Biochemist: This site on a MoaD/ThiS family protein mixes greasy side chains with charged groups and exposed backbone. How does a nanobody cover it while repaying the polar atoms for the water they lose?

The target: MNKFFRSLFGFSLESRHEIEIMYFGRVSDFLMMTSERVGISMEKYTLEQMLNRLRKRGDRWAYELDNSYVICLINGKNALLSDNLKAGDEVGIYSRESMFEM

The starting nanobody: QVQLQESGGGLVQAGGSLRLSCAASGQTSSILAVGWFRQAPGKEREFVALIQISSGSPYYADSVQGRFTISRDNAETTVYLQMNSLKPEDTAVYYCAAVVNTSGSSLGLERYWGQGTQVTVSS

Structural biologist: We can follow that through mutations, but every structure and binding effect here is predicted, not measured. Numbering is sequential along each chain, not by an antibody scheme. Mutations are always in the binder, and the contact partners I name belong to the target. Each round builds on the baseline, the best design so far.

Biochemist: What does Gln52→Ser do in CDR2?

Structural biologist: It ranks lower. Glutamine rests against target Ile71, whereas serine only grazes Asn78, probably lacking the reach to keep that packing.

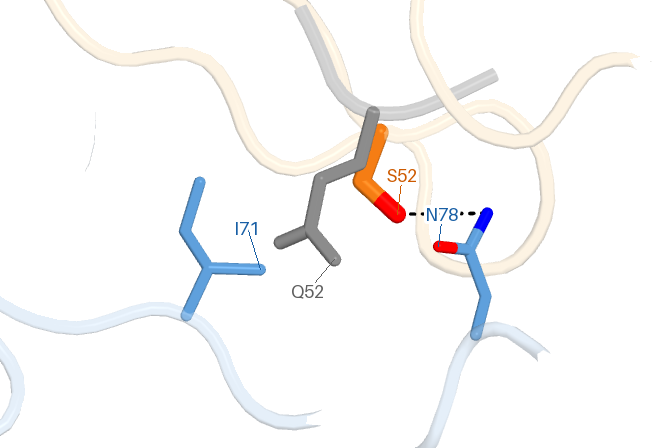
Gln52→Ser near target Ile71 and Asn78, with the old side chain gray, the new one orange and target residues blue. Only one of the repeated predictions is pictured each time, with dashes for its possible hydrogen bonds; some don't hold up in repeat predictions, and the text doesn't count them.

Biochemist: And Leu50→Ile/Ala97→Glu/Leu107→Phe/Arg111→Lys?

Structural biologist: Predicted binding is far weaker, with no reliable placement of the binder. Leu50, Ala97 and Arg111 originally all touch target Phe100, while Leu107 meets Met22 and Phe24. Burying glutamate beside Phe100 could be costly, but the mutations can't be judged separately.

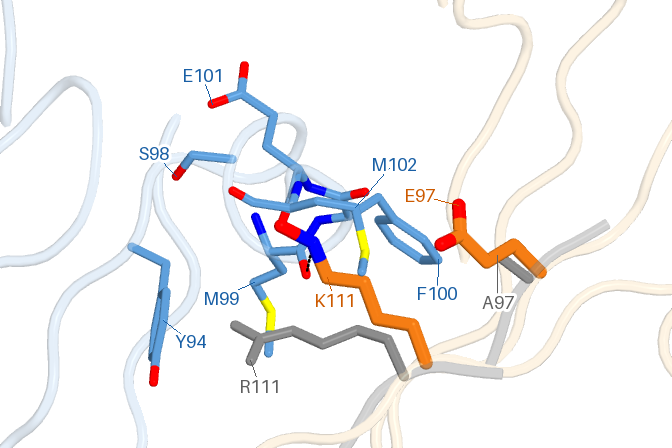
Arg111→Lys and Ala97→Glu with target Met99, Phe100 and Glu101.

Biochemist: What about Ser54→Asp/Gly104→Ser?

Structural biologist: Predicted affinity is higher, and both enter the baseline. Position 54 still packs against and hydrogen-bonds to target Asn78; position 104 still skims Asn75 and Gly76. Aspartate may accept a stronger hydrogen bond, though the unchanged contacts don't explain the gain.

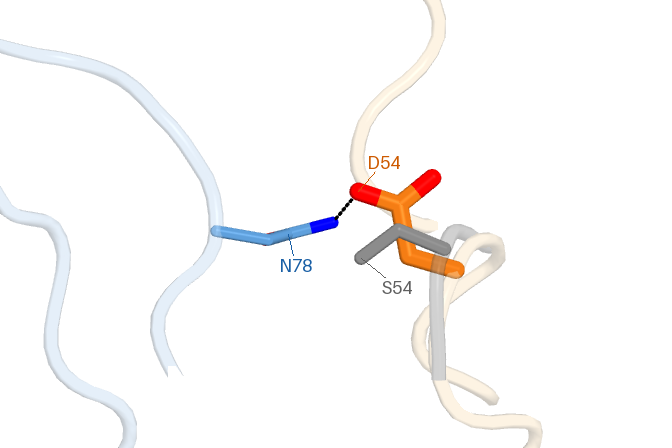
Ser54→Asp beside target Asn78.

Biochemist: How does Leu32→Thr/Leu50→Val/Ser103→Gly/Ser105→Lys fare?

Structural biologist: It ranks far lower and yields no trustworthy complex. In the baseline, Leu32 covers target Leu73 and Met99, Leu50 covers Ile71 and Phe100, and the serines hydrogen-bond to Lys77 and Glu90. Shrinking both leucines may remove too much nonpolar surface.

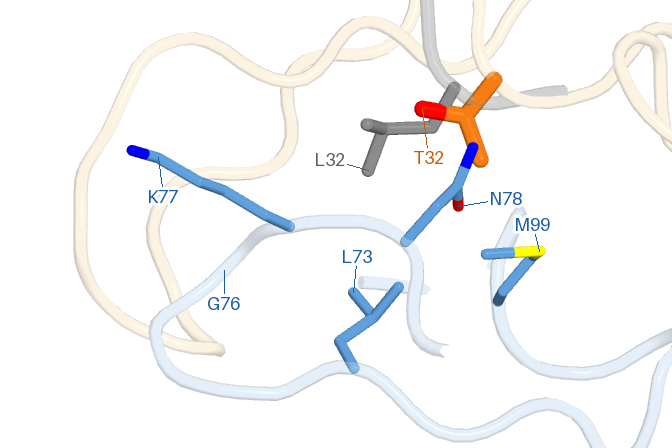
Leu32→Thr among target Leu73, Asn78 and Met99.

Biochemist: What happens with Tyr59→Arg in CDR2?

Structural biologist: Predicted binding is stronger, so arginine is carried forward. It retains tyrosine's packing against target Ser68, Ile71 and Arg96, and adds hydrogen bonds to the backbone of Asn67 and Val70. A long stem ending in hydrogen-bond donors plausibly suits those carbonyls.

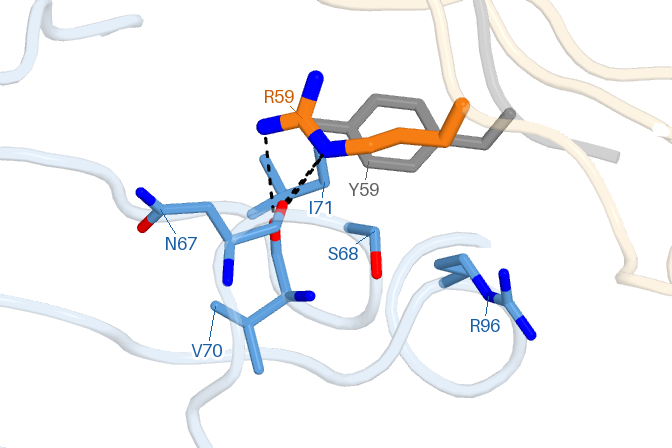
Tyr59→Arg with target Asn67, Ser68, Val70, Ile71 and Arg96.

Biochemist: And Leu32→Arg in CDR1?

Structural biologist: Predicted affinity is far lower. The backbone hydrogen bond to target Asn78 survives, but packing against Leu73, Asn78 and Met99 disappears, as does binder Asp54's packing on Asn78. A charged side chain seems poorly suited to this largely hydrophobic patch.

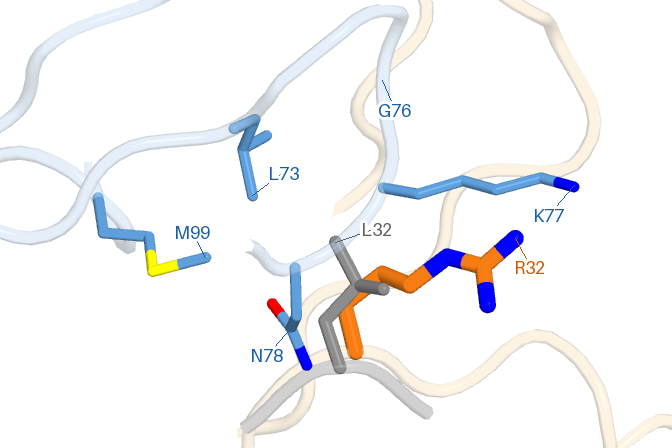
Leu32→Arg near target Leu73, Asn78 and Met99.

Biochemist: What does Ser106→Thr do in CDR3?

Structural biologist: It ranks about level, so serine stays. Threonine keeps target Phe24 and packs against Glu90 and Gly92, but the hydrogen bonds from binder positions 105 and 106 to Glu90 vanish. The gains and losses may cancel.

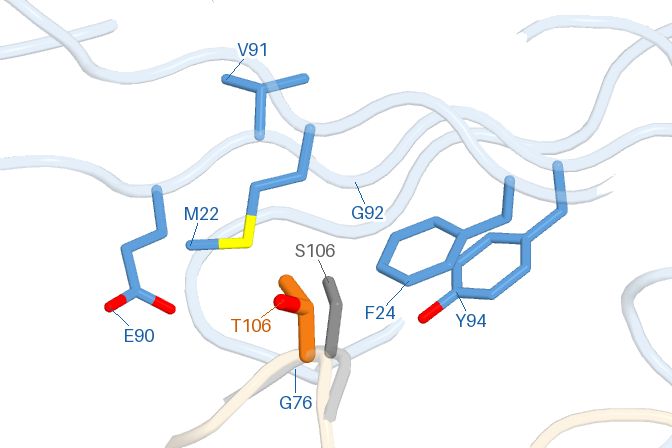
Ser106→Thr with target Phe24, Glu90, Gly92 and Tyr94.

Biochemist: How about Ala97→Gly/Leu109→Trp?

Structural biologist: That pair ranks far lower, and its binding geometry is uncertain. Ala97 normally touches target Phe100, and Leu109 lies against Leu73 and Tyr94. Glycine could leave a gap, or tryptophan could crowd its neighbors.

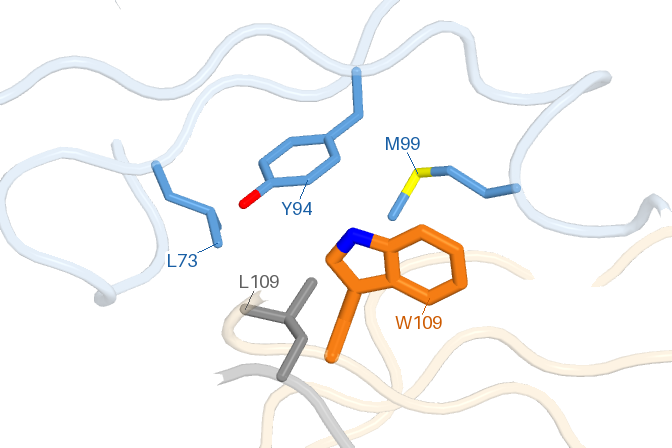
Leu109→Trp beside target Leu73, Tyr94 and Met99.

Biochemist: And the round with Arg59→Tyr/Ser106→Ala?

Structural biologist: Predicted binding is weaker. Tyrosine gives up the bonds to the target backbone at Asn67 and Val70. Alanine preserves serine's packing and backbone bonds but has no hydroxyl for Glu90. The earlier comparison at position 59 suggests that losing arginine contributes.

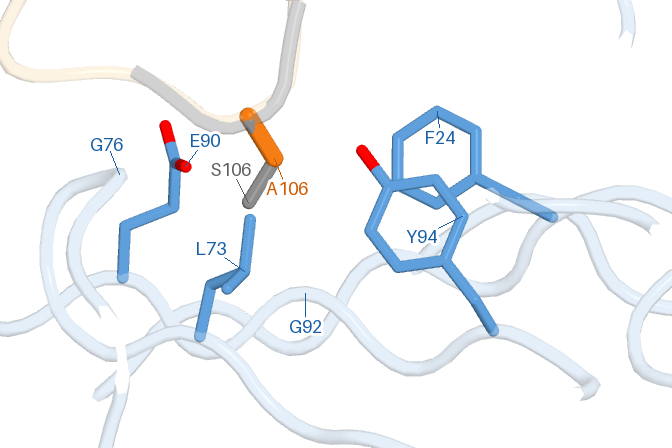
Ser106→Ala near target Phe24, Glu90 and Tyr94.

Biochemist: What comes of Ala33→Thr/Asn101→Ser?

Structural biologist: Far lower predicted affinity, without a dependable model of the complex. In the baseline, Ala33 touches target Met99 and Asn101 bonds to the Gly76 backbone. A hydroxyl beside methionine, or a serine too short to reach that backbone, might be responsible.

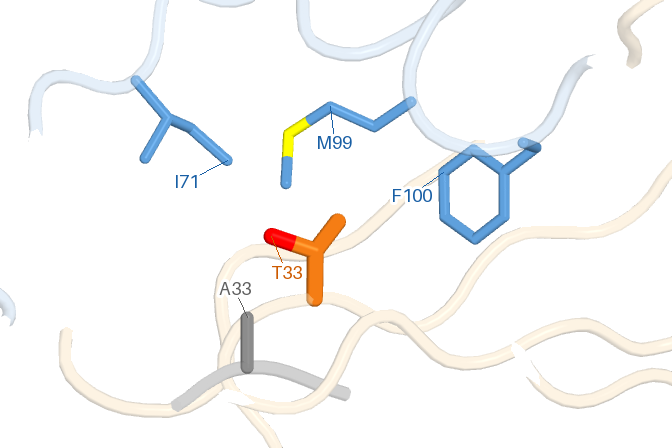
Ala33→Thr with target Ile71, Met99 and Phe100.

Biochemist: And Ser106→Val?

Structural biologist: Predicted affinity is essentially unchanged, and the baseline stands. Valine keeps the backbone bonds to target Glu90 and Tyr94 and picks up Met22 and Gly92. That packing perhaps offsets the side-chain bonds to Glu90 lost from binder positions 105 and 106.

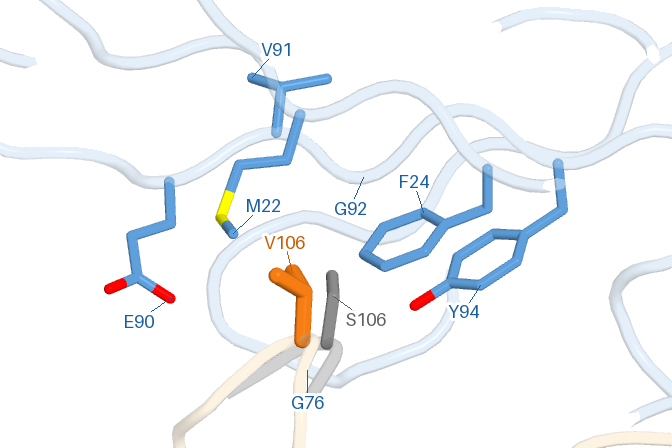
Ser106→Val among target Met22, Phe24, Glu90 and Gly92.

Biochemist: What about Ala33→Val/Val100→Ser/Ser104→Gly/Ser106→Leu?

Structural biologist: This ranks higher and becomes the baseline. Val33 reaches target Phe100 as well as Met99. Leu106 gives up hydrogen bonding to Glu90 but spreads across Met22, Phe24, Leu73, Glu90 and Gly92. Binder position 100 has no lasting contact either way, and the restored Gly104 only brushes the target. Fuller hydrophobic coverage is a plausible cause, though no single mutation can take the credit.

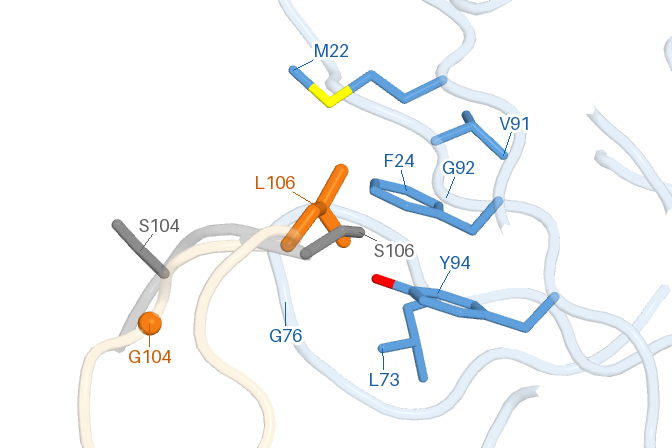
Ser106→Leu and Ser104→Gly with target Met22, Phe24, Leu73 and Gly76.

Biochemist: How does Val33→Leu/Val99→Leu/Leu107→Gly/Leu109→Glu compare?

Structural biologist: Predicted binding is much the same, so none is kept. Both new leucines retain target Met99 and Phe100. Gly107 and Glu109 each hydrogen-bond to Tyr94, while losing Phe24 and Met99, respectively. New polar contacts may balance the lost packing.

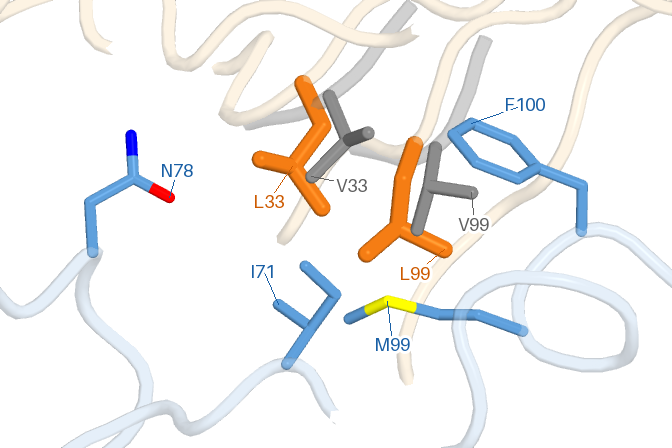
Val33→Leu and Val99→Leu near target Met99 and Phe100.

Biochemist: And Ser55→Thr/Val99→Thr?

Structural biologist: The ranking hardly moves, and the baseline holds. Thr55 settles against target Leu80, which serine only grazes. Thr99 gains a hydrogen bond to the Met99 backbone but loses valine's contact with Phe100, apparently an even trade overall.

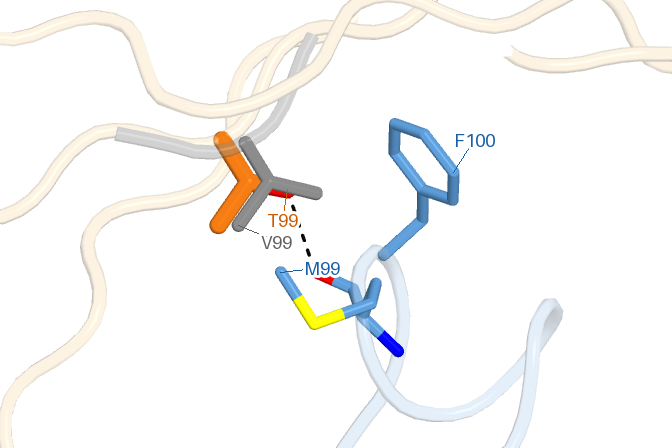
Val99→Thr beside target Met99 and Phe100.

Biochemist: What does Ser55→Phe/Leu106→Phe/Leu109→Gly/Arg111→Met give?

Structural biologist: Much weaker predicted binding. Both phenylalanines touch more of the target, but Gly109 abandons Leu73, Tyr94 and Met99, and Met111 loses arginine's bonds to the Met99 and Glu101 backbone. Binder Leu32, Asn101 and Leu107 also lose contacts, so the added bulk may displace neighbors.

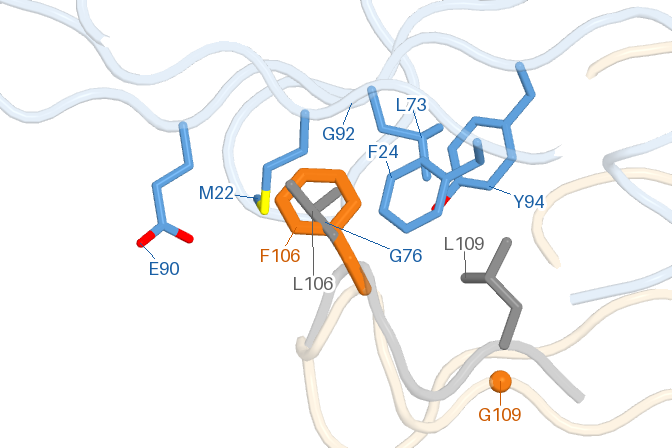
Leu106→Phe and Leu109→Gly with target Phe24, Leu73 and Tyr94.

Biochemist: And Arg59→Lys/Leu109→Phe?

Structural biologist: It ranks far lower. Lysine still bonds to the target backbone at Asn67 and Val70, though its packing shifts from Ser68 to Val70, and phenylalanine keeps leucine's partners. These contacts don't account for so large a drop.

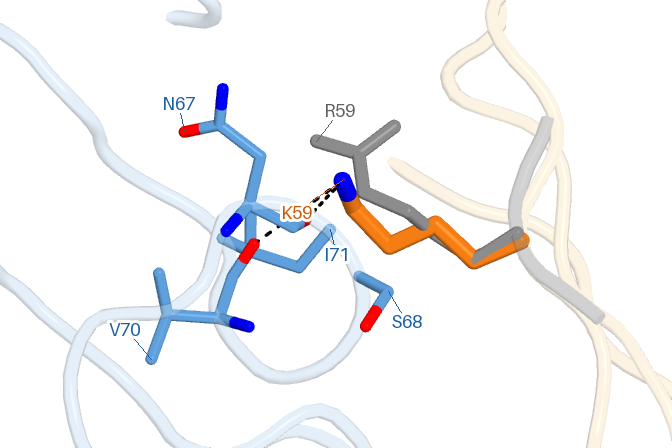
Arg59→Lys near target Asn67, Ser68, Val70 and Ile71.

Biochemist: Which design is best overall?

Structural biologist: The one carrying Ala33→Val/Ser54→Asp/Tyr59→Arg/Val100→Ser/Ser106→Leu. It ranks far higher than the start, with a confidently predicted interface.

Its sequence: QVQLQESGGGLVQAGGSLRLSCAASGQTSSILVVGWFRQAPGKEREFVALIQIDSGSPRYADSVQGRFTISRDNAETTVYLQMNSLKPEDTAVYYCAAVSNTSGSLLGLERYWGQGTQVTVSS

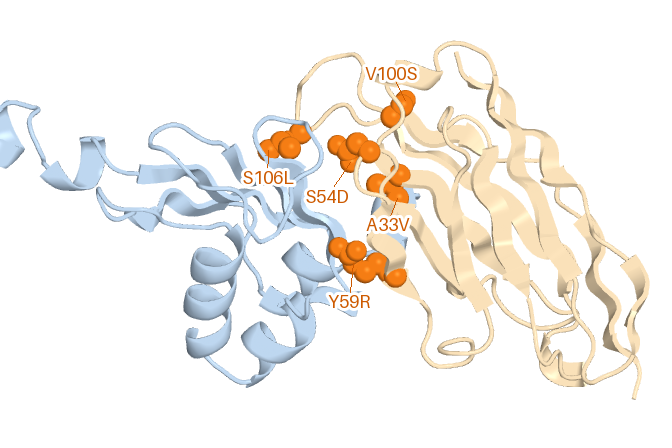
The whole final complex, with the target pale blue, the binder pale orange and side chains that differ from the start as orange spheres.

Biochemist: So what does this target want from a binder?

Structural biologist: The predictions favor hydrophobic cover over two patches. Binder Val33, Phe37, Leu50, Ala97, Val99 and Trp113 surround target Phe100. Leucines at binder positions 32, 106, 107 and 109 cover the strands bearing target Met22, Phe24, Leu73 and Tyr94, although position 106 also tolerates smaller residues.

Around those patches, they favor polar side chains that reach the target backbone: Arg59 to Asn67 and Val70, Asn101 to Gly76, and Arg111 to Met99 and Glu101. Binder Gln52 and Asp54 add hydrogen bonds to target Asn78.

Single mutations give the clearest support for Leu32, Gln52 and Arg59, and argue against arginine at 32 or serine at 52. More tentatively, since the evidence comes from combinations, the predictions favor keeping Ala97 and Arg111 and avoiding aromatics or glycine at 109.